The starting design is an antibody Fv directed at a RidA family protein from Streptomyces sp. NBC_00322.

Target sequence: MAISRTTSGPGLPTGFPFSLAAQANGICYISGMPALDADGKFIEGTFREEADRAWGAIFSIAEAAGYALDDMVFVQIVLADIGHYAEVNQWWRAQFPDVDRAPARFTFQAGALPFGAKIEIQAVVAHAQ

Starting design: VH: EVQLQQSGPVLVKPGASVKISCKASGYFFSLFSMHWVRQSNGKSLEWIGRIDPSRGKTSYKHNFKDKASLTVDKSSSTAYMELHSLTSEDSAVYYCARRSLDYWGQGTTLTVSS VL: QAVVTQESALTTSPGETVTLTCRSSTGAVTKKNSANWVQEKPDHLFTGLIAGTDFRLPGVPARFSGSLIGDKAALTITGAQTEDEAIYFCALDHKYRFVFGGGTKLTVL

Predicted complex (target, then binder):
Amino acid sequence: MAISRTTSGPGLPTGFPFSLAAQANGICYISGMPALDADGKFIEGTFREEADRAWGAIFSIAEAAGYALDDMVFVQIVLADIGHYAEVNQWWRAQFPDVDRAPARFTFQAGALPFGAKIEIQAVVAHAQ
Amino acid sequence: EVQLQQSGPVLVKPGASVKISCKASGYFFSLFSMHWVRQSNGKSLEWIGRIDPSRGKTSYKHNFKDKASLTVDKSSSTAYMELHSLTSEDSAVYYCARRSLDYWGQGTTLTVSS
Amino acid sequence: QAVVTQESALTTSPGETVTLTCRSSTGAVTKKNSANWVQEKPDHLFTGLIAGTDFRLPGVPARFSGSLIGDKAALTITGAQTEDEAIYFCALDHKYRFVFGGGTKLTVL
């Protein structure tokens, strides 16, 4: 059983001292992503703009690692301001309208996020055995 | 903006095979399953099957297992359904629909006529 | 295999509240076989309205809502409008497989 790592790929952020994803035994841990563009640059925006971009970065890494949205099993949502909790829940239901298909989730407010980000998202994906 | 653009109408003779395309745009194609559905004689809808584009994994309604073959081309963001051994009872409008049935293609009319 | 049953036709008037239902032959509609509602307008124009039984999809007017009522799924249109005249399909989703109902033709007069 080998550990596979995603460190680069078309449209994936670069220049970080960690793997974008690491997987073994059908379970893949995707690195936390703030609102990064395809060149790996942080793009400041409104809360919603940053959430959408961070999620897009997660999608790009999941796709490169061979996983789909329905393969998500655990998602961490880290907020600069917990006052966005209701907005993130509305946004979340759009991604996972069926609760029986939604991943487990952890949501909290950090003291600070890299780049002064408003949100950072981390995901774990898995293939059924 | 999410769009699903299907190939045009098809008229074929019994016994033929046909391949219907569904080109997706405006979202991460590989992360969203694609469903295929048919509507016969303007009546109820019948689910045919699903494909998960990330690994090409398919699932079919039992009566379509030998009738339909679902594939994808990830590089062109296109899903395909091939229908085999066509009979007049296969004449219908065929749709692709994205995960959760939120977005639908415009439909492809298939006419099987002797 | 489950059979999904809907009213074949309903008639309402502009401003009225109308409820369409969706029943499974195998038991109650639950979170395990959640309902999806789809609208068909003329010339085969299909649009998703509700997913996961009660989540209104983006861009869908607020007058549409989904729920469970007893052992059935329901689509409620609060303050029906003339453009809501359409066929409404329920699809029950069990383990990523859909079973469609026969559709309800809603007439708004």

Residues are numbered sequentially along each chain, not by an antibody scheme. All structures and binding effects here are model predictions, and none is an experimental finding.

Heavy-chain F28, S30, L31 and F32, in CDR-H1, cover the target helices around F59, E63 and L69. Heavy-chain R55 touches target H127, and heavy-chain R99 pairs with target D70. The light chain sits over target R93 to R101, with its F55 against target R93, A94 and P97. Light-chain D54, K32 and D93 form salt bridges with target R93, D100 and R101, respectively.

Each round mutates the reference, the best design so far, and is compared with it.

## Round 1: heavy-chain L31M/R55K

Heavy-chain L31M/R55K gives a better predicted binder and becomes the reference. Heavy-chain L31 lies against target F59, E63, A68 and L69, with a backbone hydrogen bond to L69. The longer, flexible methionine gives up E63, A68 and that bond but reaches target W55. In CDR-H2, heavy-chain K55 leaves target H127 for G66 and Y67 and forms a salt bridge with D71. Either the new hydrophobic fit or the charge pair could explain the gain.

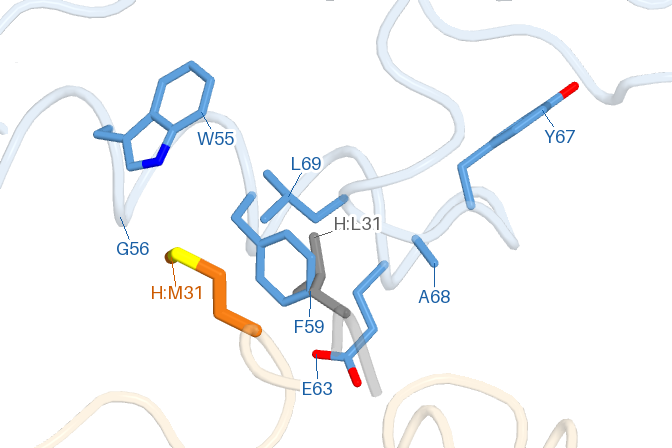
Heavy-chain L31M near target W55, F59, E63 and L69, with the old side chain in gray, the new one in orange and target residues in blue. Each close-up shows one of several predicted models, with close polar atoms joined by dashes; only those that persist from model to model count as bonds in the text.

## Round 2: heavy-chain T58A, light-chain K95D

With heavy-chain T58A and light-chain K95D, the design is superior by the score, and both carry forward. Heavy-chain position 58 has no stable target contact either way, and light-chain position 95, in CDR-L3, only grazes target R101. Replacing a positive charge with a negative one near that arginine may help, but the direct contacts do not settle the cause. Elsewhere, heavy-chain R99 regains its salt bridge with target D70.

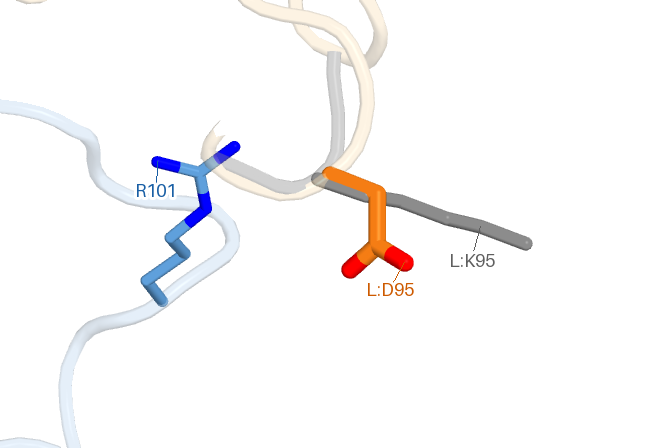
Light-chain K95D near target R101.

## Round 3: heavy-chain F28L/S100R

Heavy-chain F28L/S100R is predicted to weaken binding greatly, so the reference stays. The ring of heavy-chain F28 spans target G56, F59 and S60, whereas leucine reaches only F59. In CDR-H3, heavy-chain S100 hardly meets target P97. Arginine there contacts P97 and pairs with target D98, but also comes close to target R101. Repulsion, crowding or the reduced helix coverage may outweigh the new salt bridge.

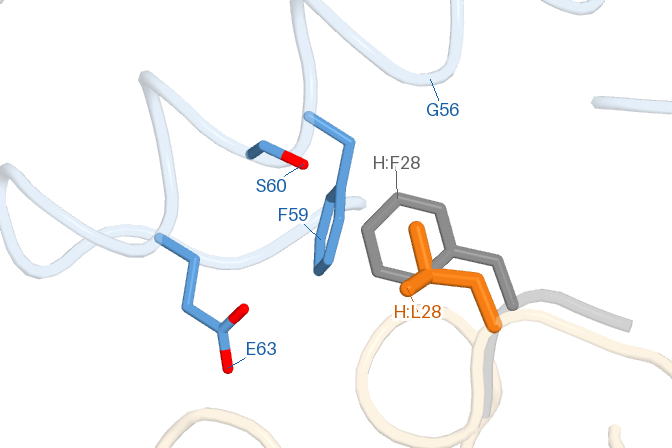
Heavy-chain F28L beside target G56, F59 and S60.

## Round 4: heavy-chain F28I/D52E

Heavy-chain F28I/D52E leaves predicted binding about the same and is not kept. Like leucine, isoleucine at heavy-chain position 28 retains only target F59. Heavy-chain E52 extends to target A68, which the shorter aspartate only brushes, while heavy-chain R99 loses its salt bridge with target D70. Since the ring can go without a net cost here, S100R looks the likelier problem in round 3, although D52E could be masking a loss.

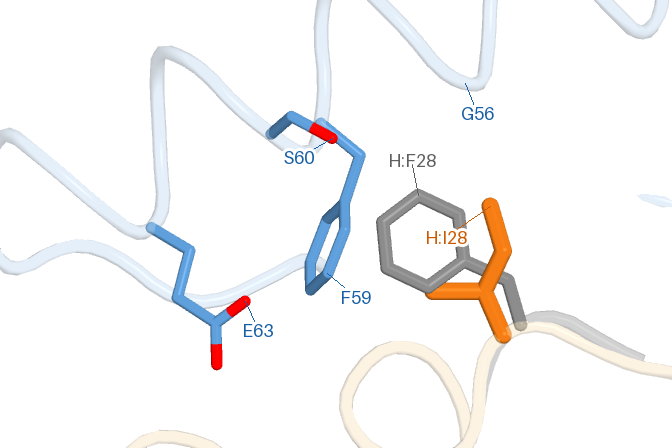
Heavy-chain F28I beside target G56, F59 and S60.

## Round 5: light-chain F55Y/D93S

The light-chain F55Y/D93S variant is a much poorer predicted binder and is dropped. Tyrosine at light-chain position 55, in CDR-L2, keeps the contacts with target R93 and A94. Serine at light-chain position 93, in CDR-L3, escapes the nearby like charge of target D98 but forfeits the salt bridge with R101. The link from heavy-chain R99 to target D70 also breaks. Lost charge pairing is the more plausible explanation.

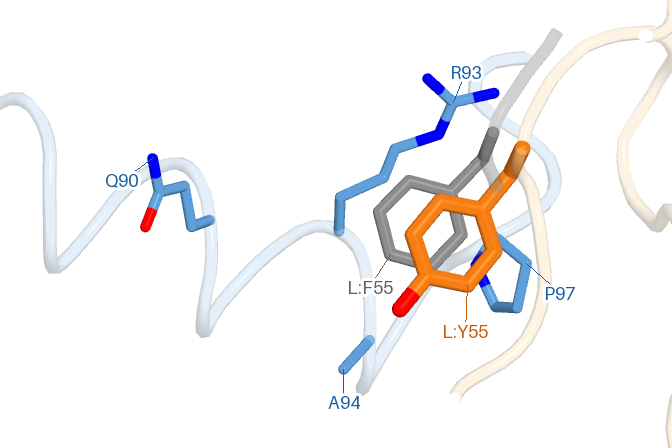
Light-chain F55Y next to target R93, A94 and P97.

## Round 6: heavy-chain F28Y, light-chain D54Y

Combining heavy-chain F28Y with light-chain D54Y makes the design far inferior by the score, and neither is retained. Heavy-chain Y28 covers target G56, F59 and S60 just as phenylalanine does. In CDR-L2, light-chain Y54 cannot replace the aspartate's salt bridge to target R93 and finds no lasting partner. Neighboring contacts shift too, and light-chain S34 loses its hydrogen bond to target D98. These changes cast more suspicion on D54Y.

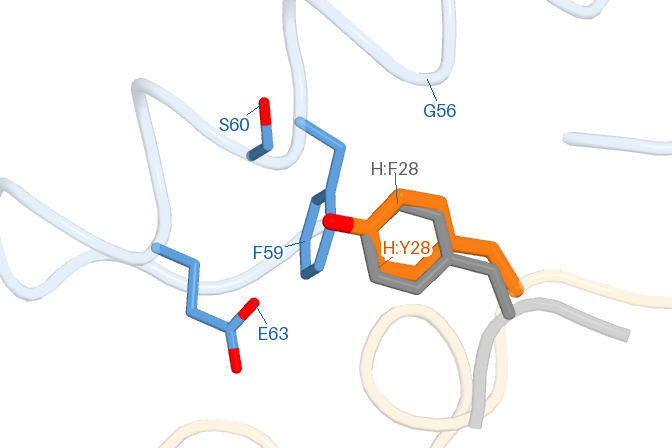
Heavy-chain F28Y beside target G56, F59 and S60.

## Round 7: heavy-chain D52E/K55R, light-chain H94Y

Heavy-chain D52E/K55R with light-chain H94Y is predicted to strengthen binding, and this variant becomes the reference. The restored heavy-chain R55 trades the lysine's contacts with target Y67, A68 and D71 for packing and a hydrogen bond at H127. Heavy-chain M31 shifts from target W55 and L69 toward A62 and E63.

The other mutations show no obvious benefit. Heavy-chain E52 approaches the like charge of target D70, and light-chain Y94 loses the histidine's faint contact with target R101. The H127 bond may contribute, but no single mutation can be credited.

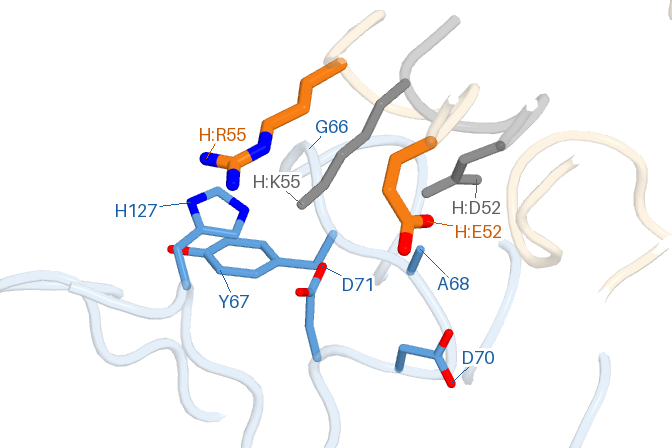
Heavy-chain D52E/K55R among target Y67, A68, D70, D71 and H127.

## Round 8: heavy-chain R55K, light-chain Y96H

A poorer predicted binder results from heavy-chain R55K with light-chain Y96H, so the reference holds. This time heavy-chain K55 only skims target G66 and H127, losing the hydrogen bond without recovering the D71 salt bridge. In CDR-L3, light-chain Y96 touches target D70 and R101, while the smaller histidine keeps only R101. The reference's salt bridge between heavy-chain R50 and target D70 also goes. Lysine was part of the gain in round 1, so its value may depend on its neighbors.

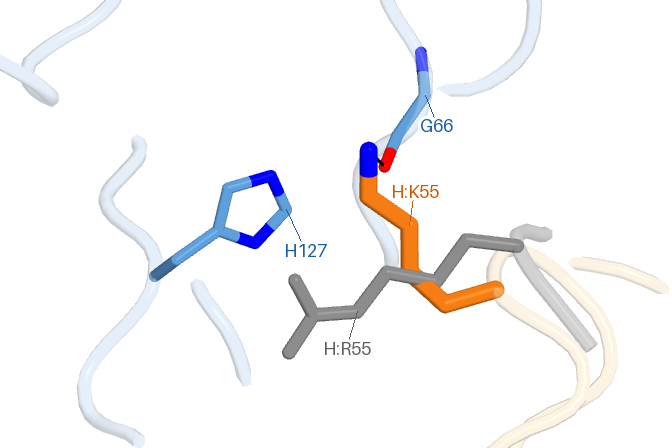
Heavy-chain R55K near target G66 and H127.

## Round 9: heavy-chain S33Y, light-chain G52H

Heavy-chain S33Y plus light-chain G52H is much inferior by the score and is set aside. Both put a ring where a small residue only just meets the target. Heavy-chain Y33 presses on target D70, and light-chain H52 on target P97 and D98. Although light-chain Y96 gains a hydrogen bond to target D70, polar links disappear from heavy-chain R50 to target D70, heavy-chain R55 to target H127, and light-chain S34 to target D98. The added bulk probably displaces these partners.

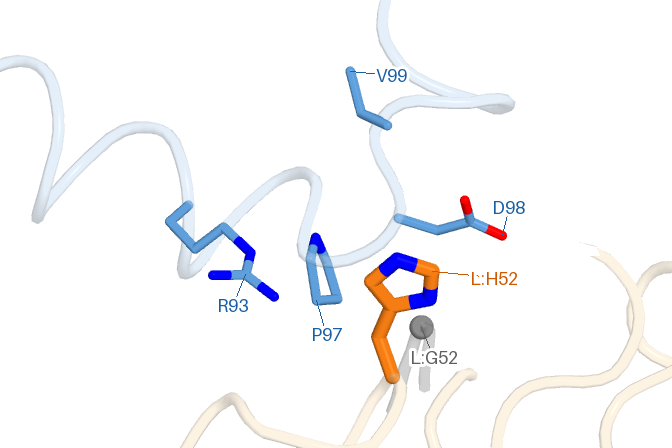
Light-chain G52H beside target R93, P97 and D98.

## Round 10: light-chain K31N/G52E/D93W

Light-chain K31N/G52E/D93W is predicted to weaken binding severely and goes no further. The variant cannot be placed reliably on the target, so its contacts are unknown. In the reference, light-chain K31 and G52 lie at the edge of contact with target D98, and light-chain D93 holds target R101 through a salt bridge and a backbone hydrogen bond. Tryptophan cannot supply that charge, and the other mutations make the surroundings of target D98 more negative. Any of these could contribute.

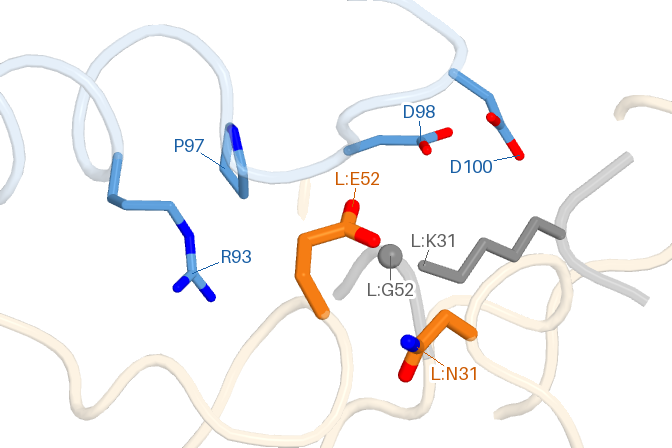
Light-chain K31N/G52E with target R93, P97, D98 and D100.

## Round 11: heavy-chain F32V, light-chain F55Y

The design with heavy-chain F32V and light-chain F55Y is about level by the score, leaving the reference in place. Valine at heavy-chain position 32 falls short of target L69, a contact that appears dispensable. Light-chain Y55 preserves the packing against target R93, A94 and P97. Its hydroxyl seems tolerated, which strengthens the case against D93S in round 5.

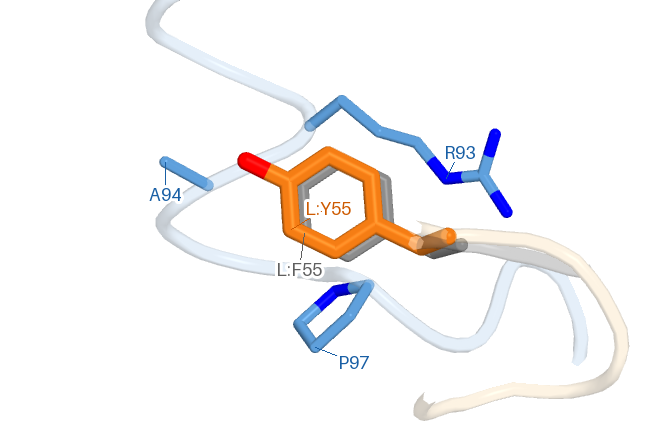
Light-chain F55Y against target R93, A94 and P97.

## Round 12: heavy-chain F28G, light-chain K32T

Together, heavy-chain F28G and light-chain K32T make a poorer predicted binder, and both are discarded. Glycine leaves heavy-chain position 28 with no side chain to cover target F59 and S60, though heavy-chain F32 picks up contact with F59. In CDR-L1, the short, neutral threonine at light-chain position 32 gives up the salt bridge to target D100. Either loss could account for the decline.

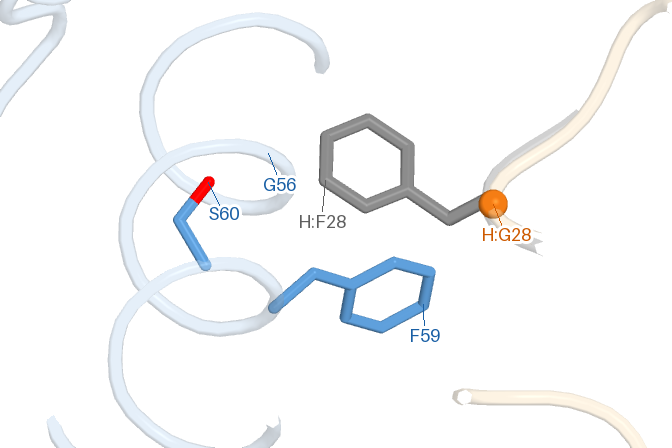
Heavy-chain F28G beside target G56, F59 and S60.

## Round 13: heavy-chain S30F/F32L, light-chain Y96F

By the score, heavy-chain S30F/F32L with light-chain Y96F is inferior, and the reference is unchanged. Heavy-chain F30 still touches target E63 but lacks the hydroxyl that bonds to its carboxylate. Heavy-chain L32 keeps target L69, and light-chain F96 keeps target D70 and R101. With that packing preserved, the cost may lie in the missing hydrogen bond and in the salt bridge from heavy-chain R50 to target D70, which is lost again.

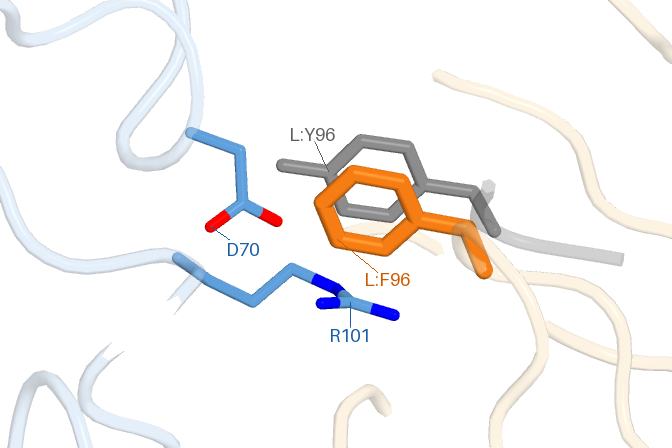
Light-chain Y96F near target D70 and R101.

## Round 14: heavy-chain R99Q, light-chain D54Y

Pairing heavy-chain R99Q with light-chain D54Y yields a far poorer predicted binder, which is not adopted. Heavy-chain R99 lies against target L69, forms a salt bridge with D70 and hydrogen-bonds to the Q95 backbone. The shorter, uncharged glutamine manages only a hydrogen bond to D70. Light-chain Y54 again abandons target R93, and light-chain K32 loses its salt bridge to target D100. The result fits a reliance on charge pairs, without showing which matters most.

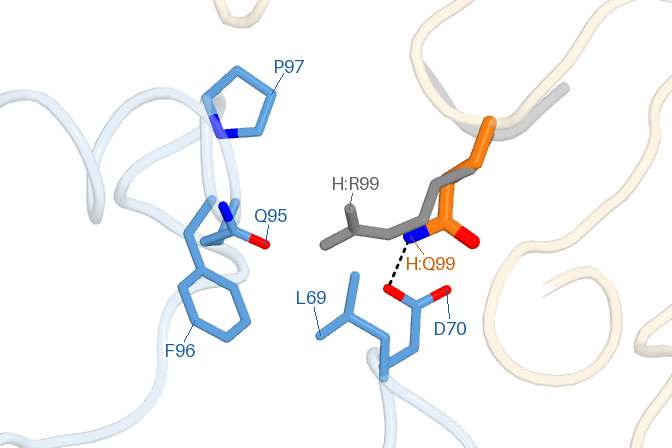
Heavy-chain R99Q among target L69, D70 and Q95.

## Round 15: heavy-chain S30Y/S54W/R55N

Heavy-chain S30Y/S54W/R55N is predicted to weaken binding sharply and is not carried forward. Heavy-chain Y30 contacts target E63 without the serine's hydrogen bond. At heavy-chain position 54, tryptophan rests on target A68 where serine meets Y67, and heavy-chain N55 no longer reaches target H127. Heavy-chain M31 also loses its backbone bond to target L69. The large rings may keep these loops from seating closely.

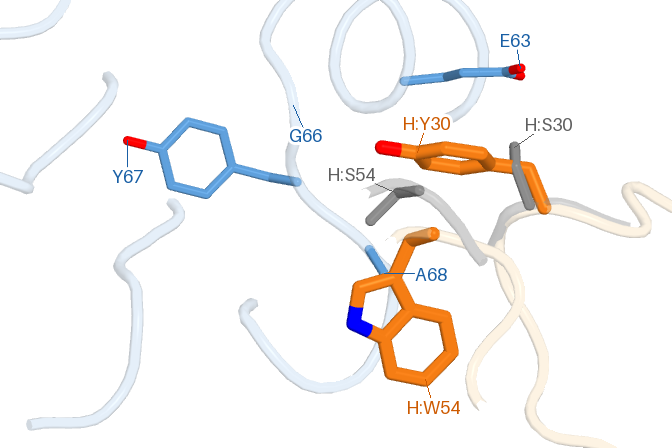
Heavy-chain S30Y/S54W near target E63, Y67 and A68.

## The final design

The best design overall is the reference from round 7, carrying heavy-chain L31M/D52E/T58A and light-chain H94Y/K95D. It is a far better predicted binder than the start, with a confidently modelled interface.

Final design: VH: EVQLQQSGPVLVKPGASVKISCKASGYFFSMFSMHWVRQSNGKSLEWIGRIEPSRGKASYKHNFKDKASLTVDKSSSTAYMELHSLTSEDSAVYYCARRSLDYWGQGTTLTVSS VL: QAVVTQESALTTSPGETVTLTCRSSTGAVTKKNSANWVQEKPDHLFTGLIAGTDFRLPGVPARFSGSLIGDKAALTITGAQTEDEAIYFCALDYDYRFVFGGGTKLTVL

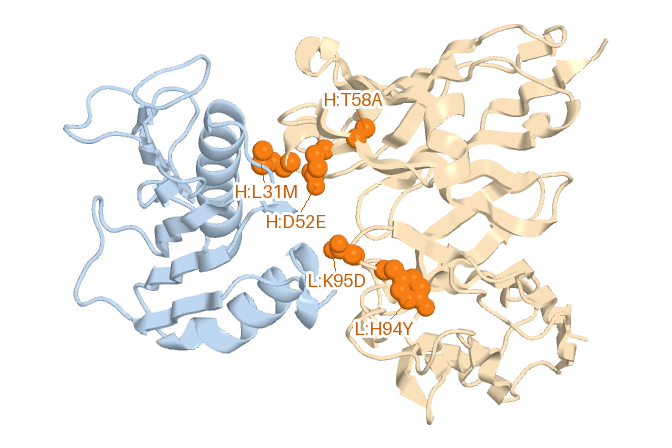
The whole final complex, with the target in pale blue, the binder in pale orange and side chains that differ from the start as orange spheres.

## What this target wants

Every round changes several residues, so preferences at single positions are inferences. On the helical face around target F59, the predictions favor hydrophobic side chains: methionine at heavy-chain position 31, and phenylalanine or possibly isoleucine at heavy-chain position 28. A small hydrogen-bond donor at heavy-chain position 30 suits target E63. Heavy-chain position 55 appears to suit a long basic residue, with arginine reaching target H127 in the final design.

Elsewhere the predictions favor matched charges. Heavy-chain R50 and R99 pair with target D70, light-chain D54 with target R93, light-chain K32 with target D100, and light-chain D93 with target R101. Aromatic rings at light-chain positions 55 and 96 add packing, while heavy-chain position 32 seems to tolerate a smaller residue.

The changes to avoid, by these predictions, are removing those charges, adding positive charge near target R101, and putting bulky side chains at heavy-chain positions 30, 33 and 54 or light-chain position 52. Extra packing does not appear to repay the polar contacts it displaces.